The target is a PqqD family protein: MVMSTLVFPTRTNVRWDKNENGLITIFQEKKLGSFEKRISKIFGAPTEVKRPLDEMNSALWLLMDGTNNLSQIIAILDDLFAEKIAPAPERISKSIAEFRNLGLVDLVKHP

The starting binder is a nanobody, numbered sequentially along its chain: DVQLVESGGGLVQPGGSLRLSCAASESIFRTSTLAWYRQGPGEQRELVAVIFIDGDTLYADSVKGRFTISRDNAKNMVYLLMSNLRPEDTAVYYCNRLLSGPWGQGTQVTVSS

Structure prediction before any mutation:
Amino acid sequence: MVMSTLVFPTRTNVRWDKNENGLITIFQEKKLGSFEKRISKIFGAPTEVKRPLDEMNSALWLLMDGTNNLSQIIAILDDLFAEKIAPAPERISKSIAEFRNLGLVDLVKHP
Amino acid sequence: DVQLVESGGGLVQPGGSLRLSCAASESIFRTSTLAWYRQGPGEQRELVAVIFIDGDTLYADSVKGRFTISRDNAKNMVYLLMSNLRPEDTAVYYCNRLLSGPWGQGTQVTVSS
């Protein structure tokens, strides 16, 4: 609880788009070595992974702009989605952990 | 001190439309994510719509497709356009920073046949 007010989940500097329905797609560059990069250029293969987000994760993504702490994010999403994401703290924390594991979100501590 | 002033409420028939306005100070408008909340009779205040500094928006499920939040950066104004109003939309509507107090007086919206 106390740590949840000091931690600001913040999206990294990755490219993303929002469609007219409010759904986010993240474009993440593949972590390729020198050899894989050269192969990709030769064959013209895409160097990005597309990650379309569902409705809840799209809202979460927008809220992770560096201005909201974890407790605030949970409260906002619980208000917006209610029973669709119950239990909200567990589901939201799992989503943030997955974003962290993918290198898409940092947990920034603000003094 | 409250630096957000709500206006535009009134009595409307079901199915009608109404636009609420929120005048914000330049400092709040430039630096804050803003939101509309509402509180119906005997109910807790609930989040209705959010607008980010860059113009992205979020909506509560109960109002999606009927309400539109917008901002006018030149006038430091936030708006809530409410369409296809229902009796359950009857509430005092408040404009504020996201999850912040203090609250203004709000503006009453009454949807009655």
């Amino acid at each position: 609880m106390v740590m949840s007010t000091l931690v600001f989940p913040t999206r990294t500097n990755v490219r993303w788009d929002k469609n007219e329905n409010g759904l986010i797609t993240i474009f993440q560059e593949k972590k390729l070595g020198s050899f894989e990069k050269r192969i990709s250029k030769i064959f013209g293969a895409p160097t990005e992974v597309k990650r379309p987000l569902d409705e809840m994760n799209s809202a979460l993504w927008l809220l992770m702009d560096g201005t909201n702490n974890l407790s605030q994010i949970i409260a906002i999403l619980d208000d917006l989605f209610a029973e669709k994401i119950a239990p909200a703290p567990e589901r939201i924390s799992k989503s943030i952990a997955e974003f962290r594991n993918l290198g898409l979100v940092d947990l920034v501590k603000h003094p | 001190d409250v630096q957000l002033v709500e206006s535009g409420g009134g009595l409307v028939q079901p199915g009608g439309s109404l636009r609420l306005s929120c005048a914000a100070s330049e400092s709040i408008f430039r630096t804050s994510t803003l939101a509309w909340y509402r509180q119906g009779p005997g109910e807790q205040r609930e989040l209705v719509a959010v607008i980010f500094i860059d113009g992205d928006t979020l909506y509560a499920d109960s109002v999606k497709g009927r309400f539109t939040i917008s901002r006018d950066n030149a006038k430091n104004m936030v708006y809530l356009l409410m369409s296809n109003l229902r009796p359950e939309d009857t509430a005092v509507y408040y404009c504020n920073r996201l999850l912040s107090g203090p609250w203004g007086q709000g503006t009453q919206v009454t949807v009655s046949s």

None of these binders has been made or tested, so structures and outcomes alike are computed.

## Candidate 1

With T57V/L98Y, predicted binding drops sharply. In the parent sequence, CDR2 residue Thr57 makes a backbone hydrogen bond to target Lys18, and CDR3 residue Leu98 rests on target Ile76. The variant has no reliable pose. Tyrosine may be too bulky here, but the two substitutions cannot be separated, and neither is kept.

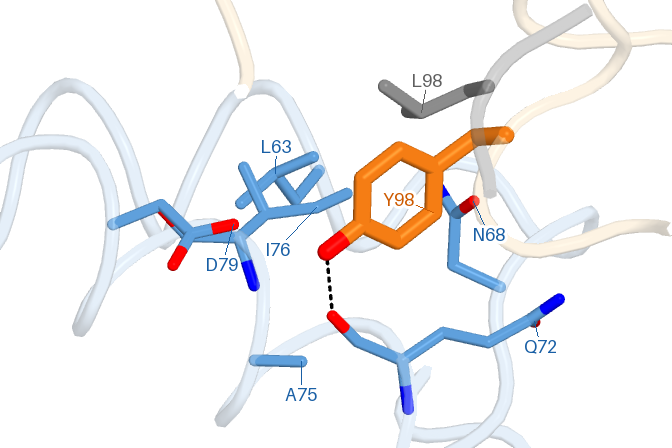
L98Y beside target Leu63, Gln72 and Ile76, with the old side chain gray, the new one orange and target residues blue. These views use one predicted model apiece and draw its polar contacts as dashes; the description keeps to bonds found in a majority of the models.

## Candidate 2

Should the binder carry T33N, its predicted affinity rises substantially. Thr33, in CDR1, only grazes target Asp65 and Thr67, whereas asparagine hydrogen-bonds to Asp65, probably because its amide reaches the carboxylate more easily. Framework Asp61 also gains a backbone hydrogen bond with target Leu80. T33N enters the parent sequence.

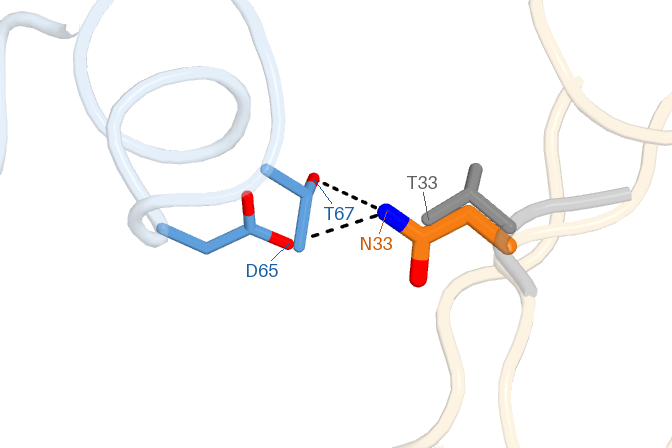
T33N with target Asp65 and Thr67.

## Candidate 3

Modelling L58I/S100R suggests essentially unchanged binding. At CDR2 position 58, isoleucine covers the same hydrophobic patch as leucine: target Ala59, Leu62, Leu63 and Leu80. Neither serine nor arginine at CDR3 position 100 engages the target steadily.

The framework trades Asp61's backbone bond for one from Leu47 to target Asp79, while its Glu46 comes close to that same negative charge. The parent sequence stays.

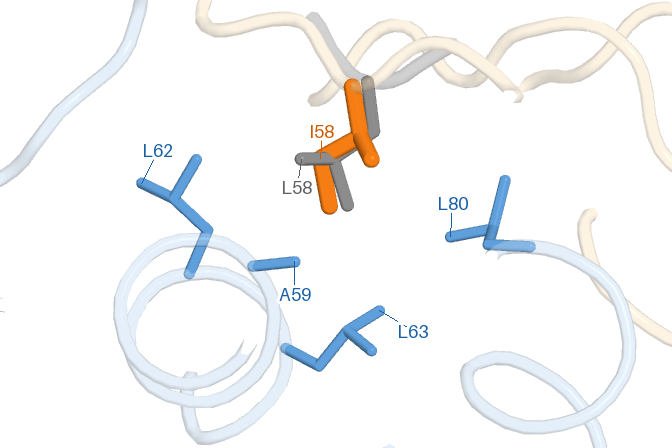
L58I with target Ala59, Leu62, Leu63 and Leu80.

## Candidate 4

As a pair, N33S/D56N appears binding-neutral in the prediction. Ser33 loses the hydrogen bond to target Asp65, and CDR2 residue Asn56 gives up aspartate's salt bridge to target Lys18 while staying against Leu62. The same exchange of framework backbone bonds recurs, and binder Leu99 picks up target Ala75. These gains may offset the losses, but the pair is not carried forward.

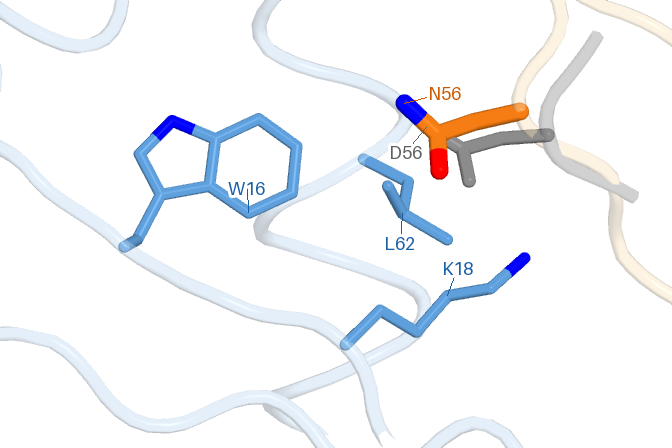
D56N with target Trp16, Lys18 and Leu62.

## Candidate 5

What happens to predicted binding with L58F/L99F is that it falls steeply. Leu58 sat on the target's hydrophobic patch, and Leu99, in CDR3, lay against target Gln72 and Ile76. With both phenylalanines, no dependable pose emerges. Rigid rings may fit these helical surfaces poorly, though either could be responsible. Both are discarded.

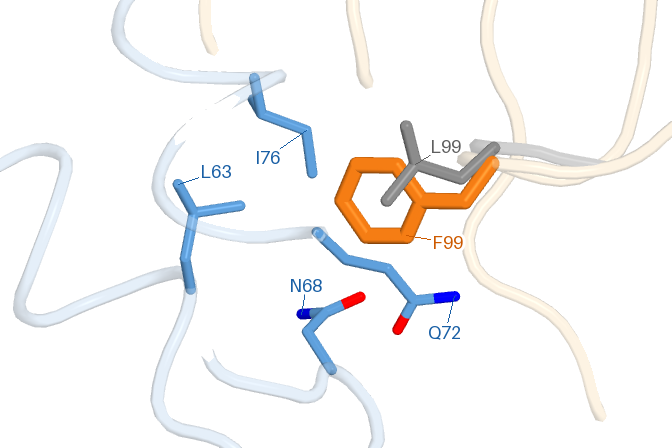
L99F laid onto the parent's pose, with target Leu63, Asn68, Gln72 and Ile76.

## Candidate 6

If the binder carries Y59M/L98S, its affinity is expected to fall a long way. CDR2 position 59 only brushes target Leu80 with either side chain. Small, polar Ser98, however, loses leucine's contact with target Ile76; binder Leu99 also leaves target Gln72, and Asp61 loses its backbone bond. Weakened CDR3 packing is the likelier cause, although the pairing leaves that open. The parent sequence stands.

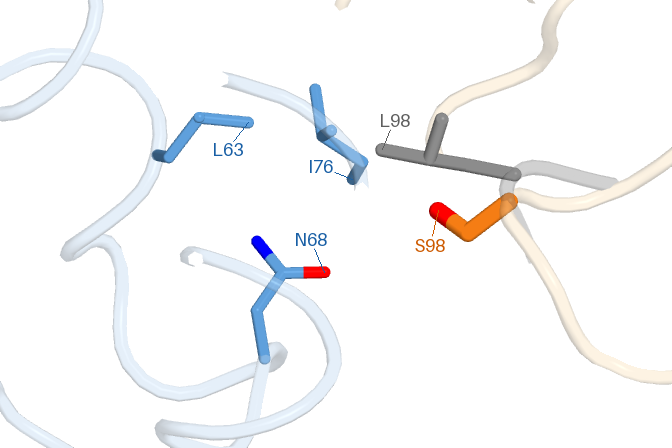
L98S with target Leu63, Asn68 and Ile76.

## Candidate 7

The calculation for D56N/L58I suggests better binding. Asn56 stays on target Leu62 without the salt bridge to Lys18, and Ile58 keeps the whole hydrophobic patch. Framework Leu47 gains its backbone bond to target Asp79 as Asp61 loses the one to Leu80.

That exchange also occurred in candidates 3 and 4, each neutral and each carrying one of these substitutions, so the contacts do not explain the gain. Both join the parent sequence.

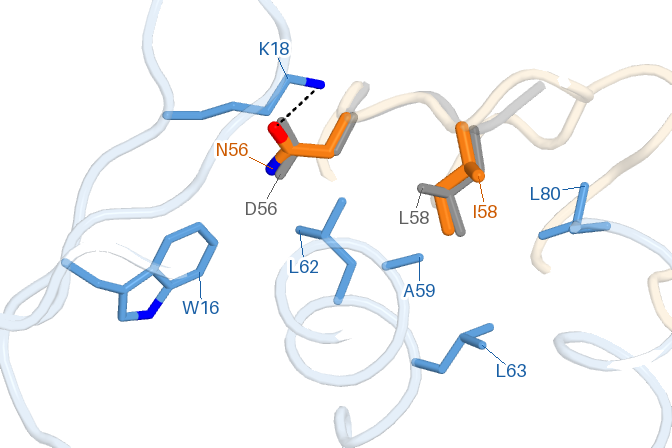
L58I and D56N with target Lys18, Ala59, Leu62, Leu63 and Leu80.

## Candidate 8

Taken on its own, D54Q is predicted to disfavor binding strongly. Asp54, in CDR2, makes only glancing contact with target Arg11, and glutamine makes no steady contact at all. Binder Thr57 also loses its backbone bond to target Lys18. The aspartate may hold the loop in shape, or contribute a longer-range attraction to the arginine. Asp54 is retained.

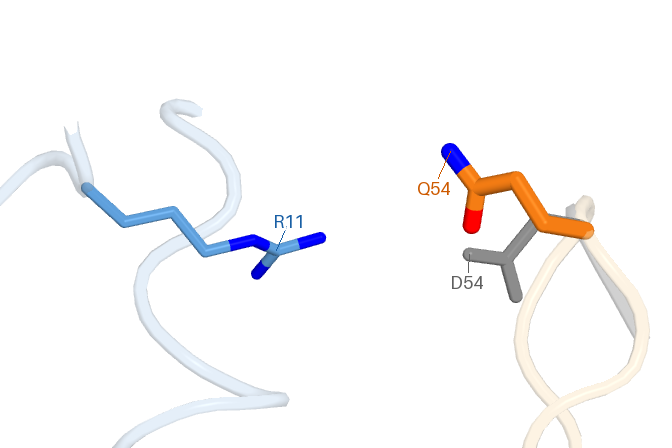
D54Q with target Arg11.

## Candidate 9

With F52Y/N56Y, modelled binding goes down sharply. In the parent sequence, CDR2 residue Phe52 lies on target Leu62 and Leu63, and Asn56 also touches Leu62. The variant cannot be placed with confidence. A hydroxyl on this nonpolar surface could be costly, as could a large ring at 56. Neither substitution is adopted.

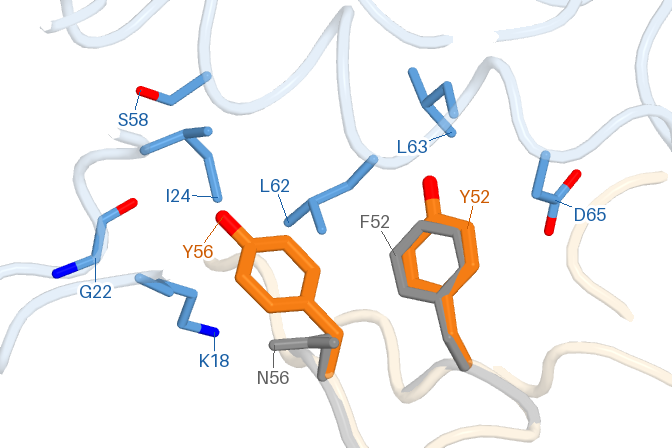
N56Y and F52Y laid onto the parent's pose, with target Lys18, Leu62, Leu63 and Asp65.

## Candidate 10

Should the binder carry Y59R, its predicted affinity holds steady. Arginine, like tyrosine, hardly meets target Leu80, which suggests this side chain is peripheral. Nearby, binder Ala60 and Asp61 gain contacts with that leucine, and binder Lys64 settles against target Glu55, with no evident benefit. Tyr59 stays.

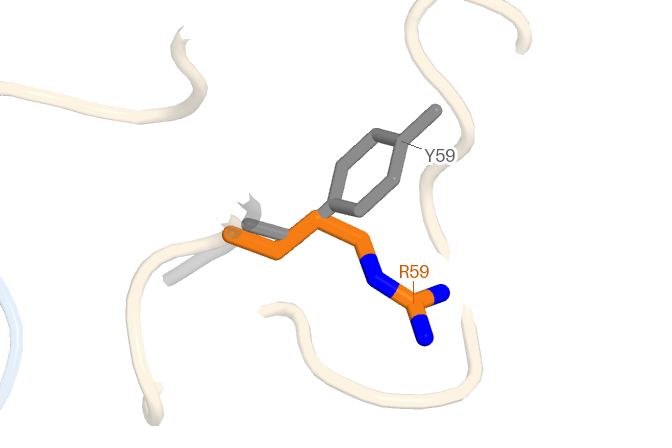
Y59R, with no target residue close enough to draw.

## Candidate 11

Modelling N33Q/L98I suggests much poorer binding. Yet Gln33 still hydrogen-bonds to target Asp65, Ile98 still touches target Ile76, and binder Leu99 adds target Ala75. The contacts do not account for the loss. A longer amide or an earlier branch point might strain the fit, and the pair is dropped.

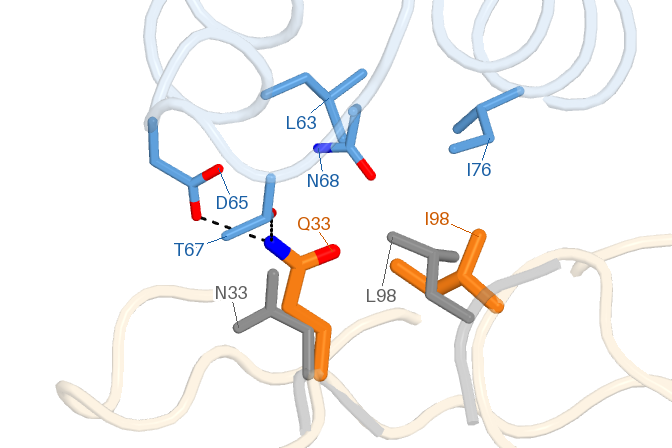
N33Q and L98I with target Leu63, Asp65, Thr67 and Ile76.

## Candidate 12

By itself, I58K is computed to weaken binding severely. Isoleucine was nestled among target Ala59, Leu62, Leu63 and Leu80, and with lysine there is no trustworthy pose. Burying a charge among those nonpolar side chains would mean stripping its water with little in return, which probably explains the result. Ile58 remains.

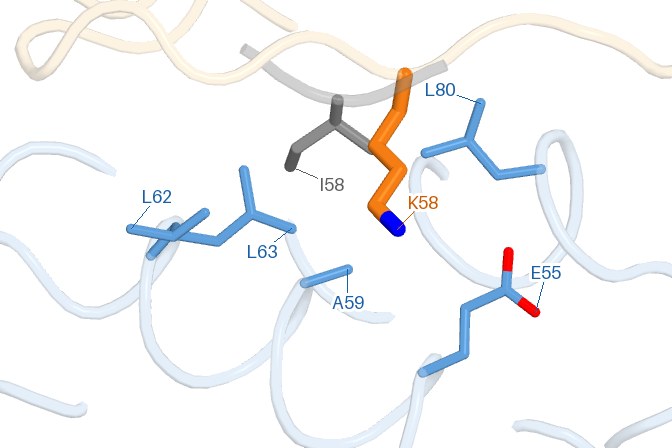
I58K with target Glu55, Ala59, Leu62, Leu63 and Leu80.

## Candidate 13

What T57R/I58Y does to predicted binding is lower it drastically. Thr57 supplied the backbone bond to target Lys18 and Ile58 filled the hydrophobic patch, but the variant has no convincing pose. Arginine could repel the lysine, while tyrosine could crowd the patch, echoing the phenylalanine of candidate 5. Neither goes forward.

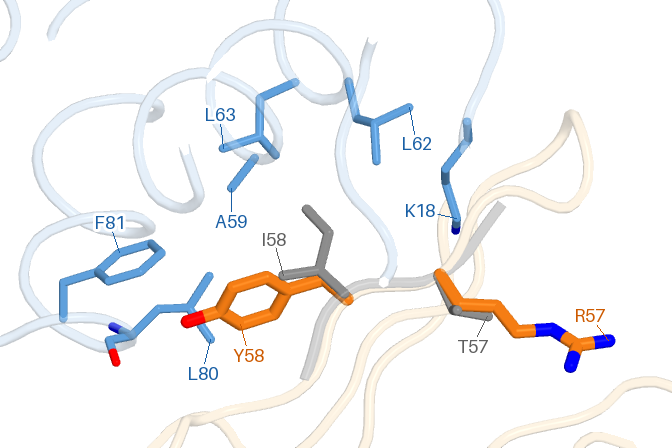
I58Y and T57R laid onto the parent's pose, with target Lys18, Ala59, Leu62, Leu63 and Leu80.

## Candidate 14

If the binder carries T57W/L99V, its affinity is expected to rise. Trp57 keeps the backbone bond to target Lys18 and adds packing against Lys18 and Gly22; a broad indole is well suited to lying along a lysine's aliphatic stem and over a glycine. The shorter Val99 keeps target Gln72 but lets go of Ile76. Tryptophan is the plausible source of the gain, though it is not tested alone. Both enter the parent sequence.

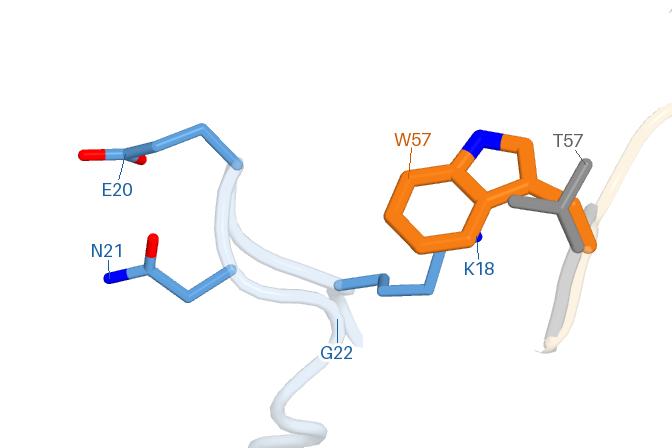
T57W with target Lys18, Glu20, Asn21 and Gly22.

## Candidate 15

The calculation for F52V suggests poorer binding. Phenylalanine covered target Leu62 and Leu63, whereas valine only skims Leu62 and Asp65, and binder Ile58 loses target Leu80. A new salt bridge from binder Asp54 to target Arg11 does not compensate. Valine seems too small to reach across the leucines, so Phe52 is kept.

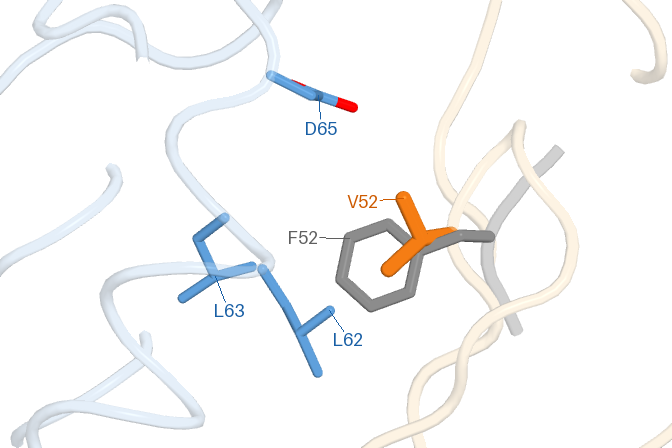
F52V with target Leu62, Leu63 and Asp65.

## Candidate 16

Taken together, F52L/I58V appears to disfavor binding in the model. Leu52 holds target Leu62 but not Leu63, and Val58 keeps target Ala59 and Leu80 while losing both Leu62 and Leu63. Binder Asn33 also loses its bond to target Asp65. The two smaller side chains probably leave the patch underfilled, and the parent sequence is unchanged.

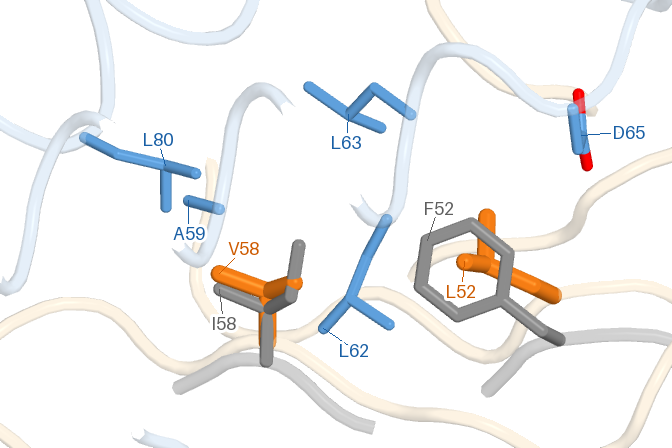
I58V and F52L with target Ala59, Leu62, Leu63, Asp65 and Leu80.

## Candidate 17

With N33Y/I58H, predicted binding goes far down. In the current parent sequence, Asn33 hydrogen-bonds to both target Asp65 and Thr67, while Ile58 occupies the hydrophobic patch. No credible pose survives. Tyrosine may be too large for the polar site and histidine too polar for the nonpolar one, though their effects cannot be told apart. Both are set aside.

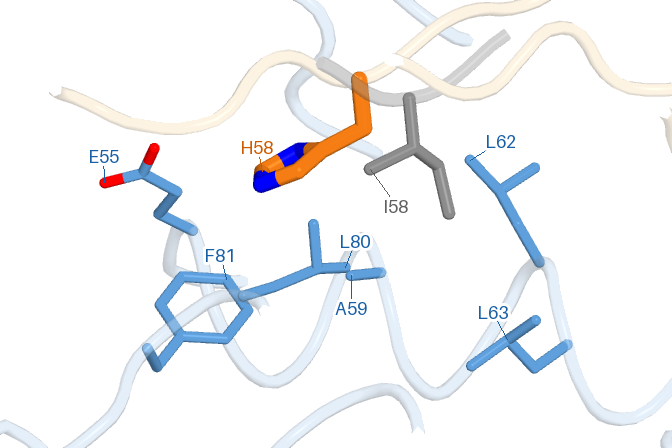
I58H with target Ala59, Leu62, Leu63, Leu80 and Phe81.

## Candidate 18

Should the binder revert through N56D, its predicted affinity stays about level. Asn56 now hydrogen-bonds to target Lys18; aspartate replaces that with a salt bridge and some packing, and both touch target Leu62. The charge seems to buy little, perhaps because it costs more to desolvate. Asn56 stays.

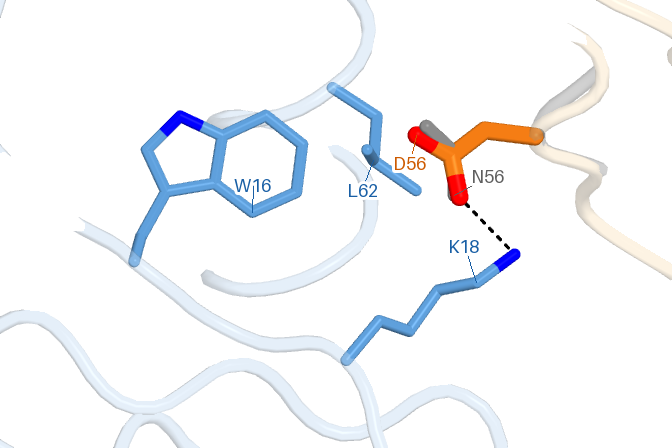
N56D with target Trp16, Lys18 and Leu62.

## What this target wants

The best design is candidate 14, which carries T33N/D56N/T57W/L58I/L99V. It has a confidently modelled interface and is predicted to bind far better than the starting nanobody.

Its sequence is: DVQLVESGGGLVQPGGSLRLSCAASESIFRTSNLAWYRQGPGEQRELVAVIFIDGNWIYADSVKGRFTISRDNAKNMVYLLMSNLRPEDTAVYYCNRLVSGPWGQGTQVTVSS

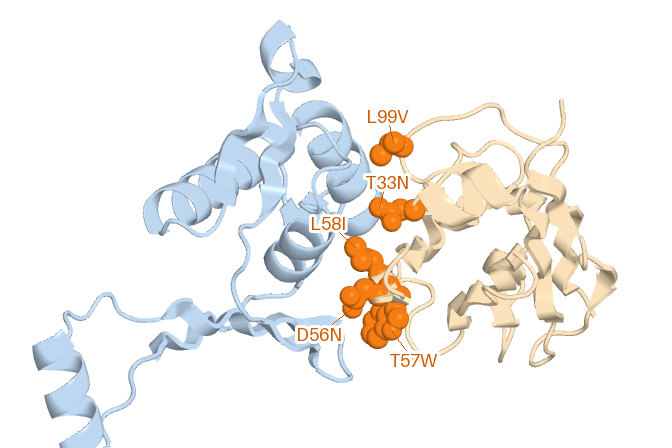
The final complex, with the target pale blue, the binder pale orange and side chains that differ from the start as orange spheres.

The predictions favor a closely fitted hydrophobic core over target Ala59, Leu62, Leu63 and Leu80, with binder Phe52 and either isoleucine or leucine at 58. Around it, they favor Asn33 facing target Asp65 and Thr67, asparagine or aspartate at 56 near target Lys18, and Trp57 against target Lys18 and Gly22. Binder Asp54 is worth preserving despite its slight contact.

In CDR3, the models favor Leu98 on target Ile76 and accept valine or leucine at 99. The framework contributes throughout, in the final model through Leu47 on target Asp79 and Leu80 and salt bridges from Asp61 and Lys64 to target Lys84 and Glu55. Binder positions 59 and 100 both tolerate arginine without benefit.

The predictions argue against shrinking binder position 52 or putting a charge at 58. Rings at 58 and replacements of Leu98 also fare badly, though each is seen only alongside a second substitution.